The target is ribosome association toxin RatA from Desulfonema ishimotonii.

Target sequence: MRSMSMALTLLLLFHPALLFPQKSPRHRFSHTENTYTFSGTFRIRADPACLLTILYEFDHFRQFMSHVKDIRCTRKGTGWYEVRYRYSRIFYSAETTFRRTLDLKKWKVDYEMISIRQSGLITPDIISITGYYSLTPEADGFRVTFFQQGKLASRMLSGVFFYHAEKEAIGFLKKMRQYARTHCH

Starting binder: MTFKEKVEEALKEFEEILKTSSKEENIIFSKEIIEALEKAIKNPGISKEDVALLEELLKAVEEALKKAES

In silico complex, binder last:
């Protein structure tokens, strides 16, 4: 016991990560009958211009959207573009188009669904999805925030939809963090 | 993709969700899917062939619910 306690103490002194394990991105998911909200954050020490670039630019953004099919930039202008992609869920598939808008003054990328086409045996009644990505200075780094809110016209299939929305948002947040750590070092 | 193929894919995906979700989640999902299928079967524009396929899927989901609740 005494030699085991000393060895553990020495190990902790040489490996600070064992004392303070790397935090997973923090997140919160909540919903009403037909509306959900996701927020997730992670901290990173990186150049904010690099971070904003990977959050906005299509060629980077598509890299952490690996779970969708046929992702493409369909229209673009100064400080905005539209992205379209397809995804499948239990009993239905959808093709969505989002407008993404860069706000350099606020270090923010806003997005909103501008169209959706669904097909399948049974479908939820998705009427809106909006959100943003933002950078906030914190101590000697930045907090990256991912926020999304969606609304269904009814509660039909809402639990199935929220299950997928939560799981995919968590996975997406983790992929985004990993990409940022690799690309913005 | 044919309607029959869509039903077969749906059953396969449902079975995958059951493997990865808790029993409590499986009960909720199965009940919601049953409700949605029952409404789809009552749609006046659905063919008899498609009703039969949806009824097969409904039966499979009902059996999964019964198993999860037992």
């Amino acid at each position: 016991m005494r030699s085991m306690s000393m060895a553990l103490t020495l190990l902790l002194l040489f490996h600070p990560a064992l004392l303070f394990p790397q935090k997973s991105p923090r997140h919160r998911f909540s919903h009403t009958e037909n509306t959900y909200t996701f927020s997730g954050t992670f901290r990173i020490r990186a150049d904010p211009a690099c971070l904003l670039t990977i959050l906005y630019e299509f060629d980077h953004f598509r890299q952490f959207m690996s779970h969708v099919k046929d992702i493409r930039c369909t229209r673009k202008g100064t400080g905005w573009y539209e992205v379209r992609y397809r995804y499948s869920r239990i009993f239905y598939s959808a093709e969505t188009t989002f407008r993404r808008t860069l706000d350099l003054k606020k270090w923010k990328v806003d997005y909103e669904m501008i169209s959706i086409r669904q097909s399948g045996l049974i479908t939820p009644d998705i009427i809106s999805i909006t959100g943003y990505y933002s950078l906030t200075p914190e101590a000697d780094g930045f907090r990256v925030t991912f926020f999304q809110q969606g609304k269904l016209a009814s509660r039909m299939l809402s639990g199935v939809f929220f299950y997928h929305a939560e799981k995919e948002a968590i996975g997406f947040l983790k992929k985004m963090r990993q990409y940022a750590r690799t690309h913005c070092h | 993709m044919t309607f029959k193929e869509k039903v077969e894919e749906a059953l396969k995906e449902f079975e995958e969700i059951l493997k990865t979700s808790s029993k409590e989640e499986n009960i909720i999902f199965s009940k919601e899917i049953i409700e949605a299928l029952e409404k789809a079967i009552k749609n006046p524009g659905i063919s008899k062939e498609d009703v039969a396929l949806l009824e097969e899927l409904l039966k499979a989901v009902e059996e999964a619910l019964k198993k999860a609740e037992s």

All structures here, and all gains, losses and unchanged results, come from computation rather than measurement.

The first mutant combined T20E, E25K and I28Q, and its predicted affinity was higher than the starting design's. In the binder's loop after helix 1, E20 kept the threonine's hydrogen bond to target Y163 and added a salt bridge to target K167. On helix 2, K25 lost a faint contact with Y163, and Q28 just brushed target G159. Binder I17 also stopped packing on target I90. The new charge pair may explain the gain, though it was not tested alone. This became the current lead.

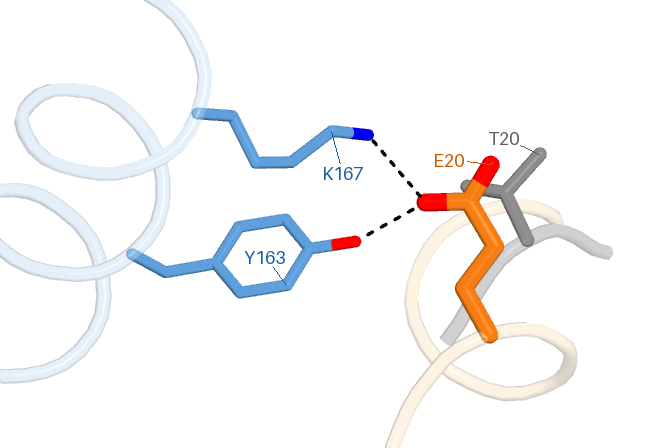
T20E beside target Y163 and K167, with the old side chain in gray, the new one in orange and target residues in blue. Throughout, dashed lines are the polar contacts of just the one model drawn; some don't hold up in repeat predictions, and the text doesn't count them.

I17L, E20D and S21Q came next and gave a predicted gain. L17, on helix 1, packed against both I90 and Y163 of the target. The shorter D20 gave up the salt bridge and hydrogen bond, so neither was indispensable. Meanwhile Q21, longer than the serine it replaced, lay against Y163 and hydrogen-bonded to it, apparently taking over that job. All three mutations were carried forward.

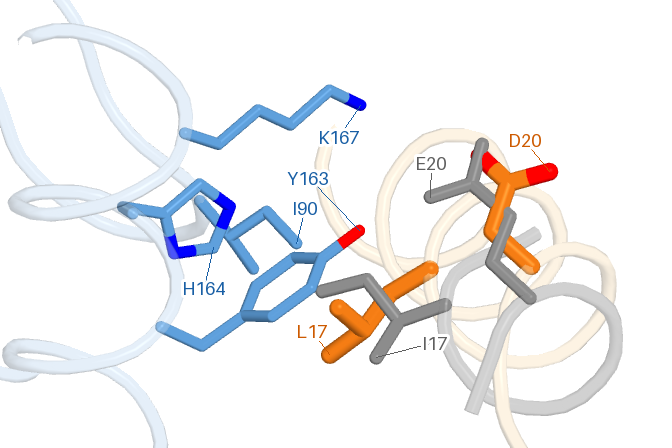
I17L and E20D with target I90, Y163, H164 and K167.

With A10D, F14V and F29R, predicted affinity fell sharply, and no binding mode could be modelled with confidence. In the current lead, binder A10 sat against target F91, F14 grazed the same ring, and F29 covered target G159, V160 and Y163. Putting charges on these largely nonpolar surfaces probably carried a desolvation cost.

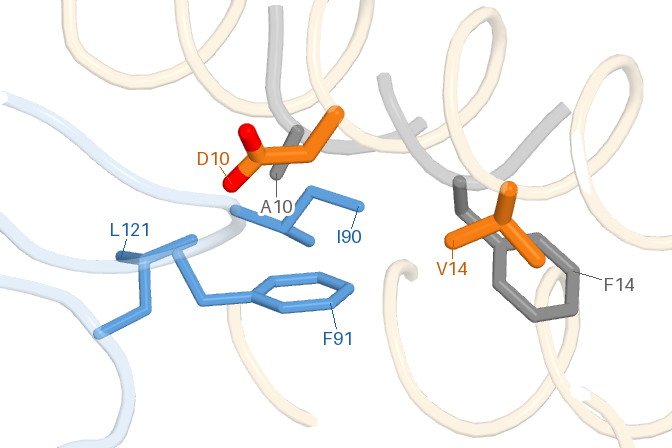
A10D and F14V near target I90, F91 and L121, overlaid on the earlier pose.

E13D, Q21K and A36V produced a large predicted loss. Yet D13 still packed on target I90, K21 kept the packing and hydrogen bond with target Y163, and V36 met target I122, M156 and L157 as alanine had. Valine and aspartate are poorer helix formers than the residues they replaced, but the contacts themselves do not explain the result.

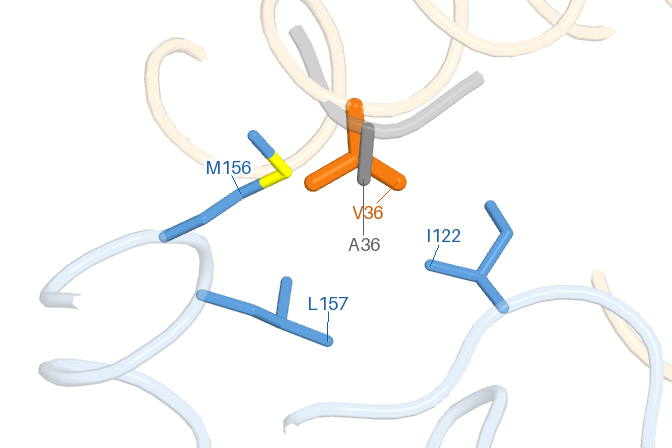
A36V against target I122, M156 and L157.

Predicted affinity was also much lower for Q21F, F29M and E32L, which left the binder without a reliable placement. On helix 2, E32 had packed on target L157 and G159 and hydrogen-bonded to the backbone of G159 and V160. Leucine cannot make those bonds, nor can phenylalanine replace Q21's bond to target Y163. The extra hydrophobicity seemingly did not compensate.

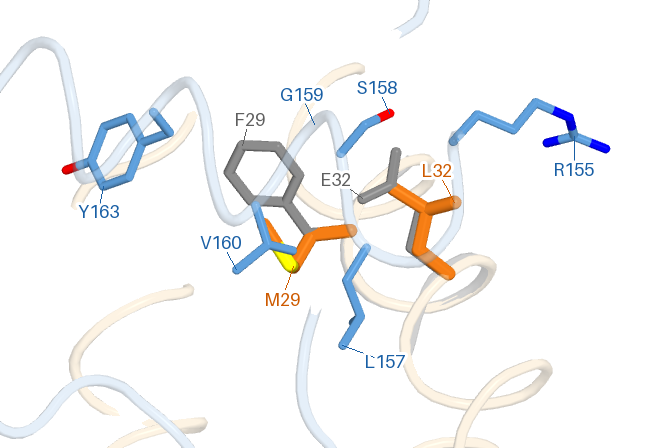
F29M and E32L by target L157, G159, V160 and Y163, superimposed on the earlier pose.

The mutant carrying F29S, E32R and A40L showed a steep predicted decrease, and its docking was uncertain. Serine removed the ring that had covered target V160 and Y163, while arginine put a hydrogen-bond donor where a carboxylate had been accepting bonds from the target backbone. Leucine added bulk where A40 had only skimmed target L121 and I122. Any of these could have contributed.

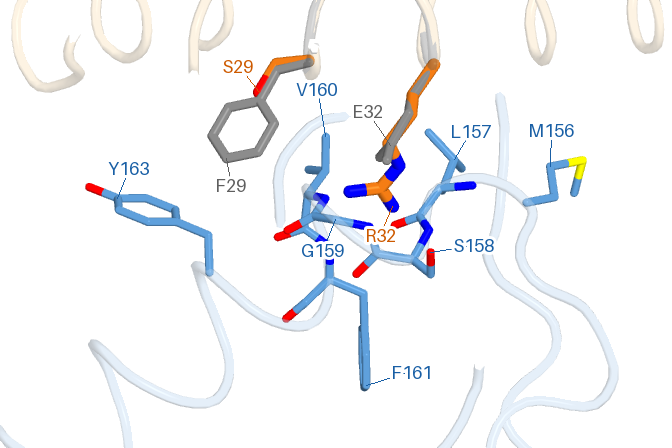
E32R and F29S near target L157, G159, V160 and Y163, placed on the earlier pose.

A10I, F14Y and E32G lowered predicted affinity greatly, with no dependable model of the complex. The larger side chains at binder positions 10 and 14 may have crowded target F91. Glycine removed E32's bonds to the target backbone and also tends to weaken helices.

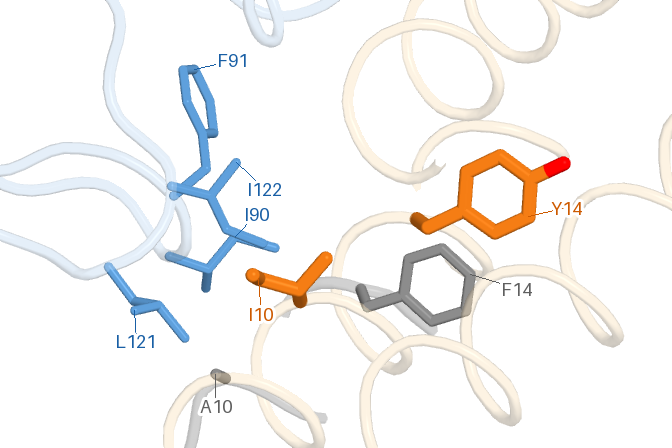
A10I and F14Y with target I90, F91, L121 and I122.

For K6Q, I33Y and L57W, predicted affinity increased. K6 had scarcely reached target L121, whereas Q6 packed on target I90 and F91. Y33 traded the isoleucine's contact with F91 for target I122 and L157 while keeping V160. From helix 3, W57 reached I122 as well as F91.

Nearby packing shifted too. Binder F3 and V7 picked up F91, and E9 picked up I90, while V7 left L121, L17 left I90, and L37 withdrew from I122. The larger aromatics plausibly filled the space between the target's hydrophobic loops better, although the gain belongs to the three mutations together. This mutant became the current lead.

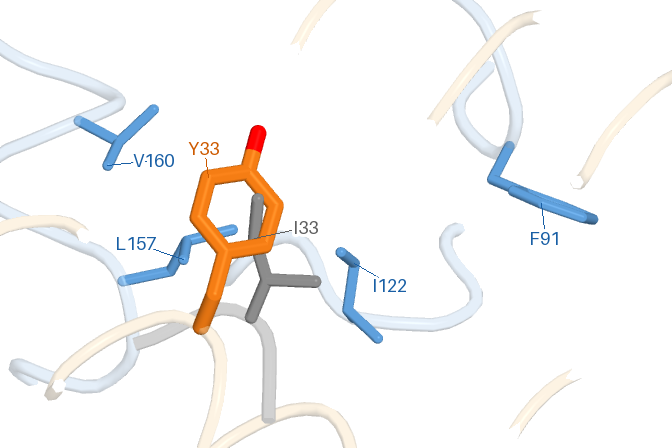
I33Y among target F91, I122, L157 and V160.

A large predicted loss followed Q21T, Q28E and L37E, and the binder settled into a different pose. T21 and E28 had no consistent contact with the target, so Q21's hold on target Y163 was gone. E37, replacing a leucine at the edge of target I122, now packed on and hydrogen-bonded to target H164. That new bond was evidently a poor exchange for the earlier arrangement.

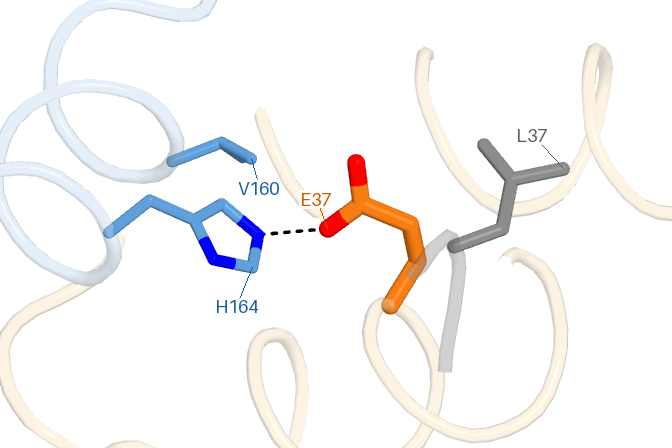
L37E with target V160 and H164, the previous binder overlaid on the new pose.

E13R, L17S and F29I sent predicted affinity far down and yielded no trustworthy pose. In the current lead, binder E13 formed a salt bridge with target R89, which arginine would be expected to repel. L17 and F29 both rested on target V160 and Y163, so shrinking them together probably uncovered much of that patch.

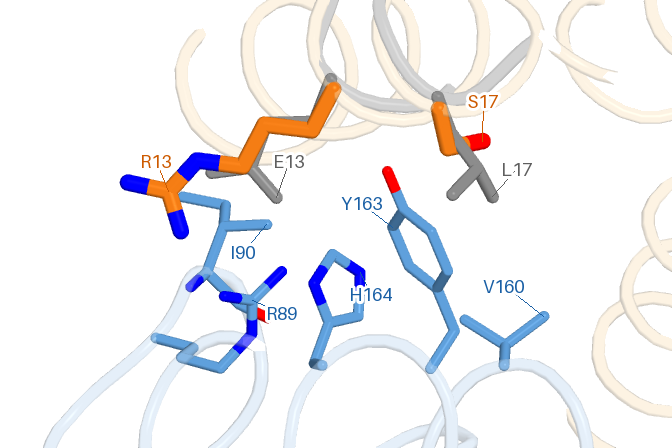
E13R and L17S near target R89, I90, V160 and Y163, mapped onto the earlier pose.

Q6K, A10D and W57Y gave much lower predicted affinity. K6 only brushed target I90 and S93, D10 packed on I90 instead of F91, and Y57 made no lasting target contact. Binder F3 and V7 also lost F91, and E9 lost I90. The cluster around target F91 had come apart, perhaps because aspartate is a poor neighbor for a nonpolar ring and tyrosine lacks tryptophan's reach.

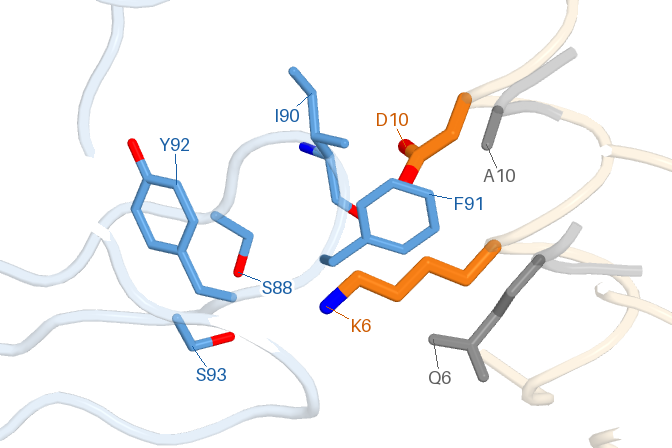
A10D and Q6K with target I90, F91 and S93.

Combining E13D, E32M and Y33F caused a major predicted decrease, and the binder's position could not be established. Aspartate shortened the side chain reaching target R89, and phenylalanine dropped Y33's hydroxyl. Methionine was the least conservative change, since it could not reproduce E32's bonds to the target backbone, making it a likely but unproven cause.

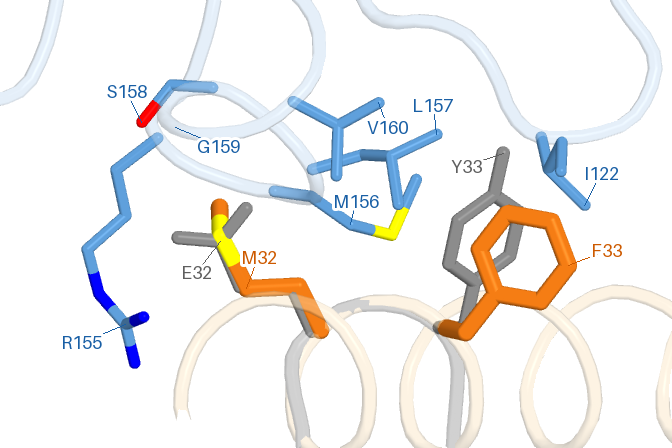
E32M and Y33F by target I122, L157, G159 and V160, set onto the earlier pose.

Predicted affinity dropped heavily with Q6K, E9K and E13A, and no convincing complex emerged. All three original residues had packed on target I90 from helix 1. The mutations removed the salt bridge to target R89 and made this face more positive, which probably suited the neighboring arginine badly.

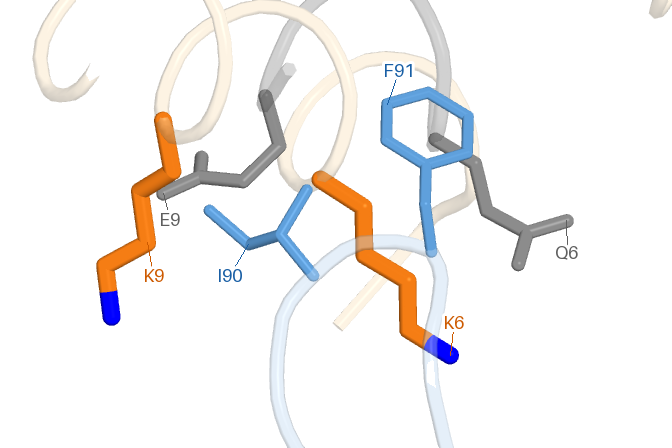
Q6K and E9K beside target I90 and F91.

L17V, E35W and A36E resulted in a large predicted loss and an unresolved binding mode. Tryptophan could not keep binder E35's salt bridge to target R155. Glutamate brought bulk and charge to the spot where A36 nestled against target I122 and M156, and valine may have been too short to match L17's packing on target V160 and Y163.

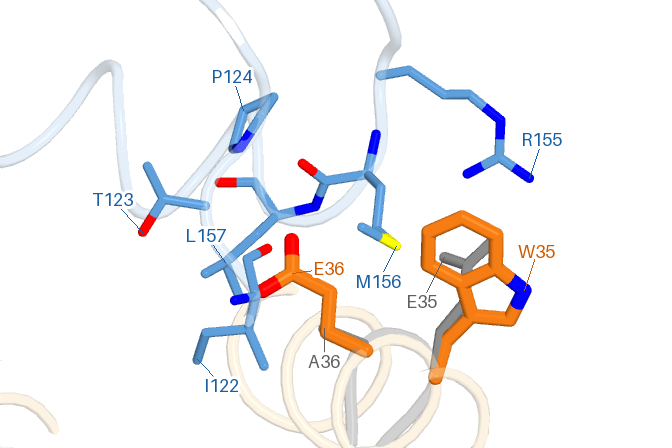
A36E and E35W near target I122, R155 and M156, overlaid on the earlier pose.

For L17N, Q21L and F29Y, predicted affinity was far lower. Target Y163 remained well attended: L21 only packed on it, but binder N17 and D20 both packed on it and formed hydrogen bonds. Y29 gained a hydrogen bond to target H164 while losing G159, and N17 lacked the leucine's contact with V160. Farther along helix 2, Y33 lost target L157, and A36 and K39 lost target M156. The added polar contacts apparently did not make up for the lost packing.

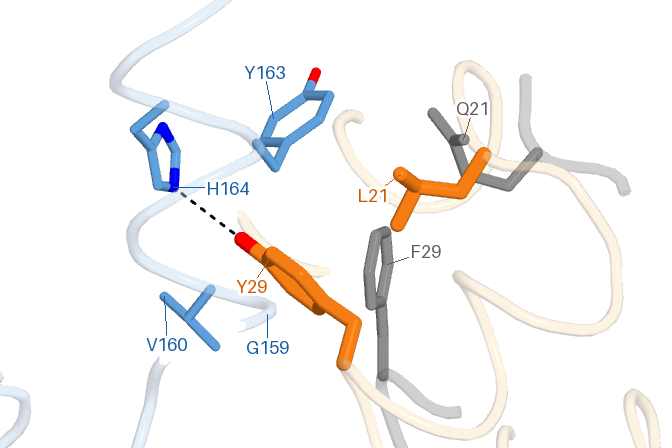
F29Y and Q21L with target G159, V160, Y163 and H164.

Q6Y, Q28H and E32M brought a severe predicted loss, with no credible pose. Tyrosine may have been too bulky beside target I90 and F91, while Q28 had had little contact to lose. As in every mutant that replaced E32, the carboxylate that bonded to the target backbone was missing, although it was never changed alone.

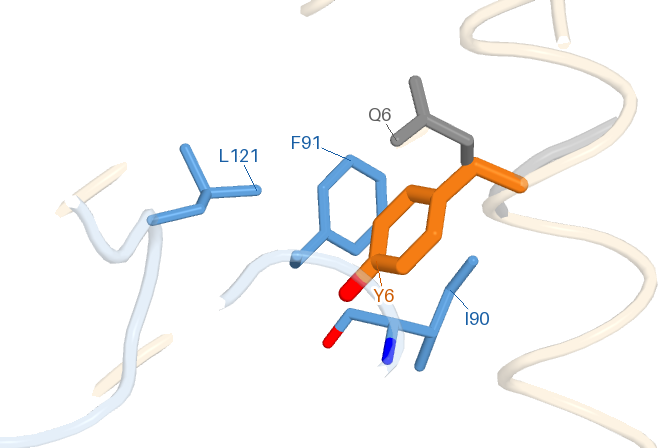
Q6Y near target I90, F91 and L121, superimposed on the earlier pose.

The best design overall was the eighth mutant, carrying K6Q, I17L, T20D, S21Q, E25K, I28Q, I33Y and L57W relative to the start. Its predicted affinity was much higher than the starting design's, and its interface was modelled with confidence.

Final binder: MTFKEQVEEALKEFEELLKDQSKEKNIQFSKEYIEALEKAIKNPGISKEDVALLEEWLKAVEEALKKAES

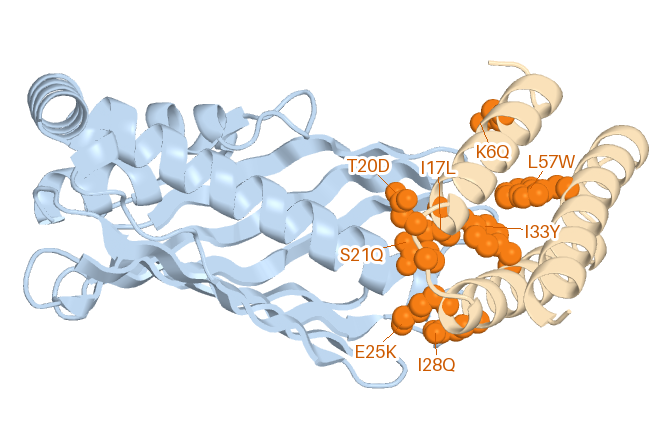
The whole final complex, with the target in pale blue, the binder in pale orange and side chains that differ from the start as orange spheres.

For this target, the predictions favor broad hydrophobic coverage with a few well-placed polar groups, though the mutations always came in sets, so individual preferences are inferred. Around target I90, F91, L121 and I122, they favor nonpolar binder residues F3 and V7, a neutral Q6, small alanines at 10, 36 and 40, and large aromatics at 33 and 57. Target V160 and Y163 appear best covered by L17 and F29, with Q21 hydrogen-bonding to the tyrosine. The favored acidic anchors are binder E32 at the backbone of target G159 and V160, E13 at target R89, and E35 at target R155. The predictions argue against replacing E32 or F29, adding charge or bulk at 10 and 36, making helix 1 more positive near R89, and trading hydrophobic packing for extra hydrogen bonds.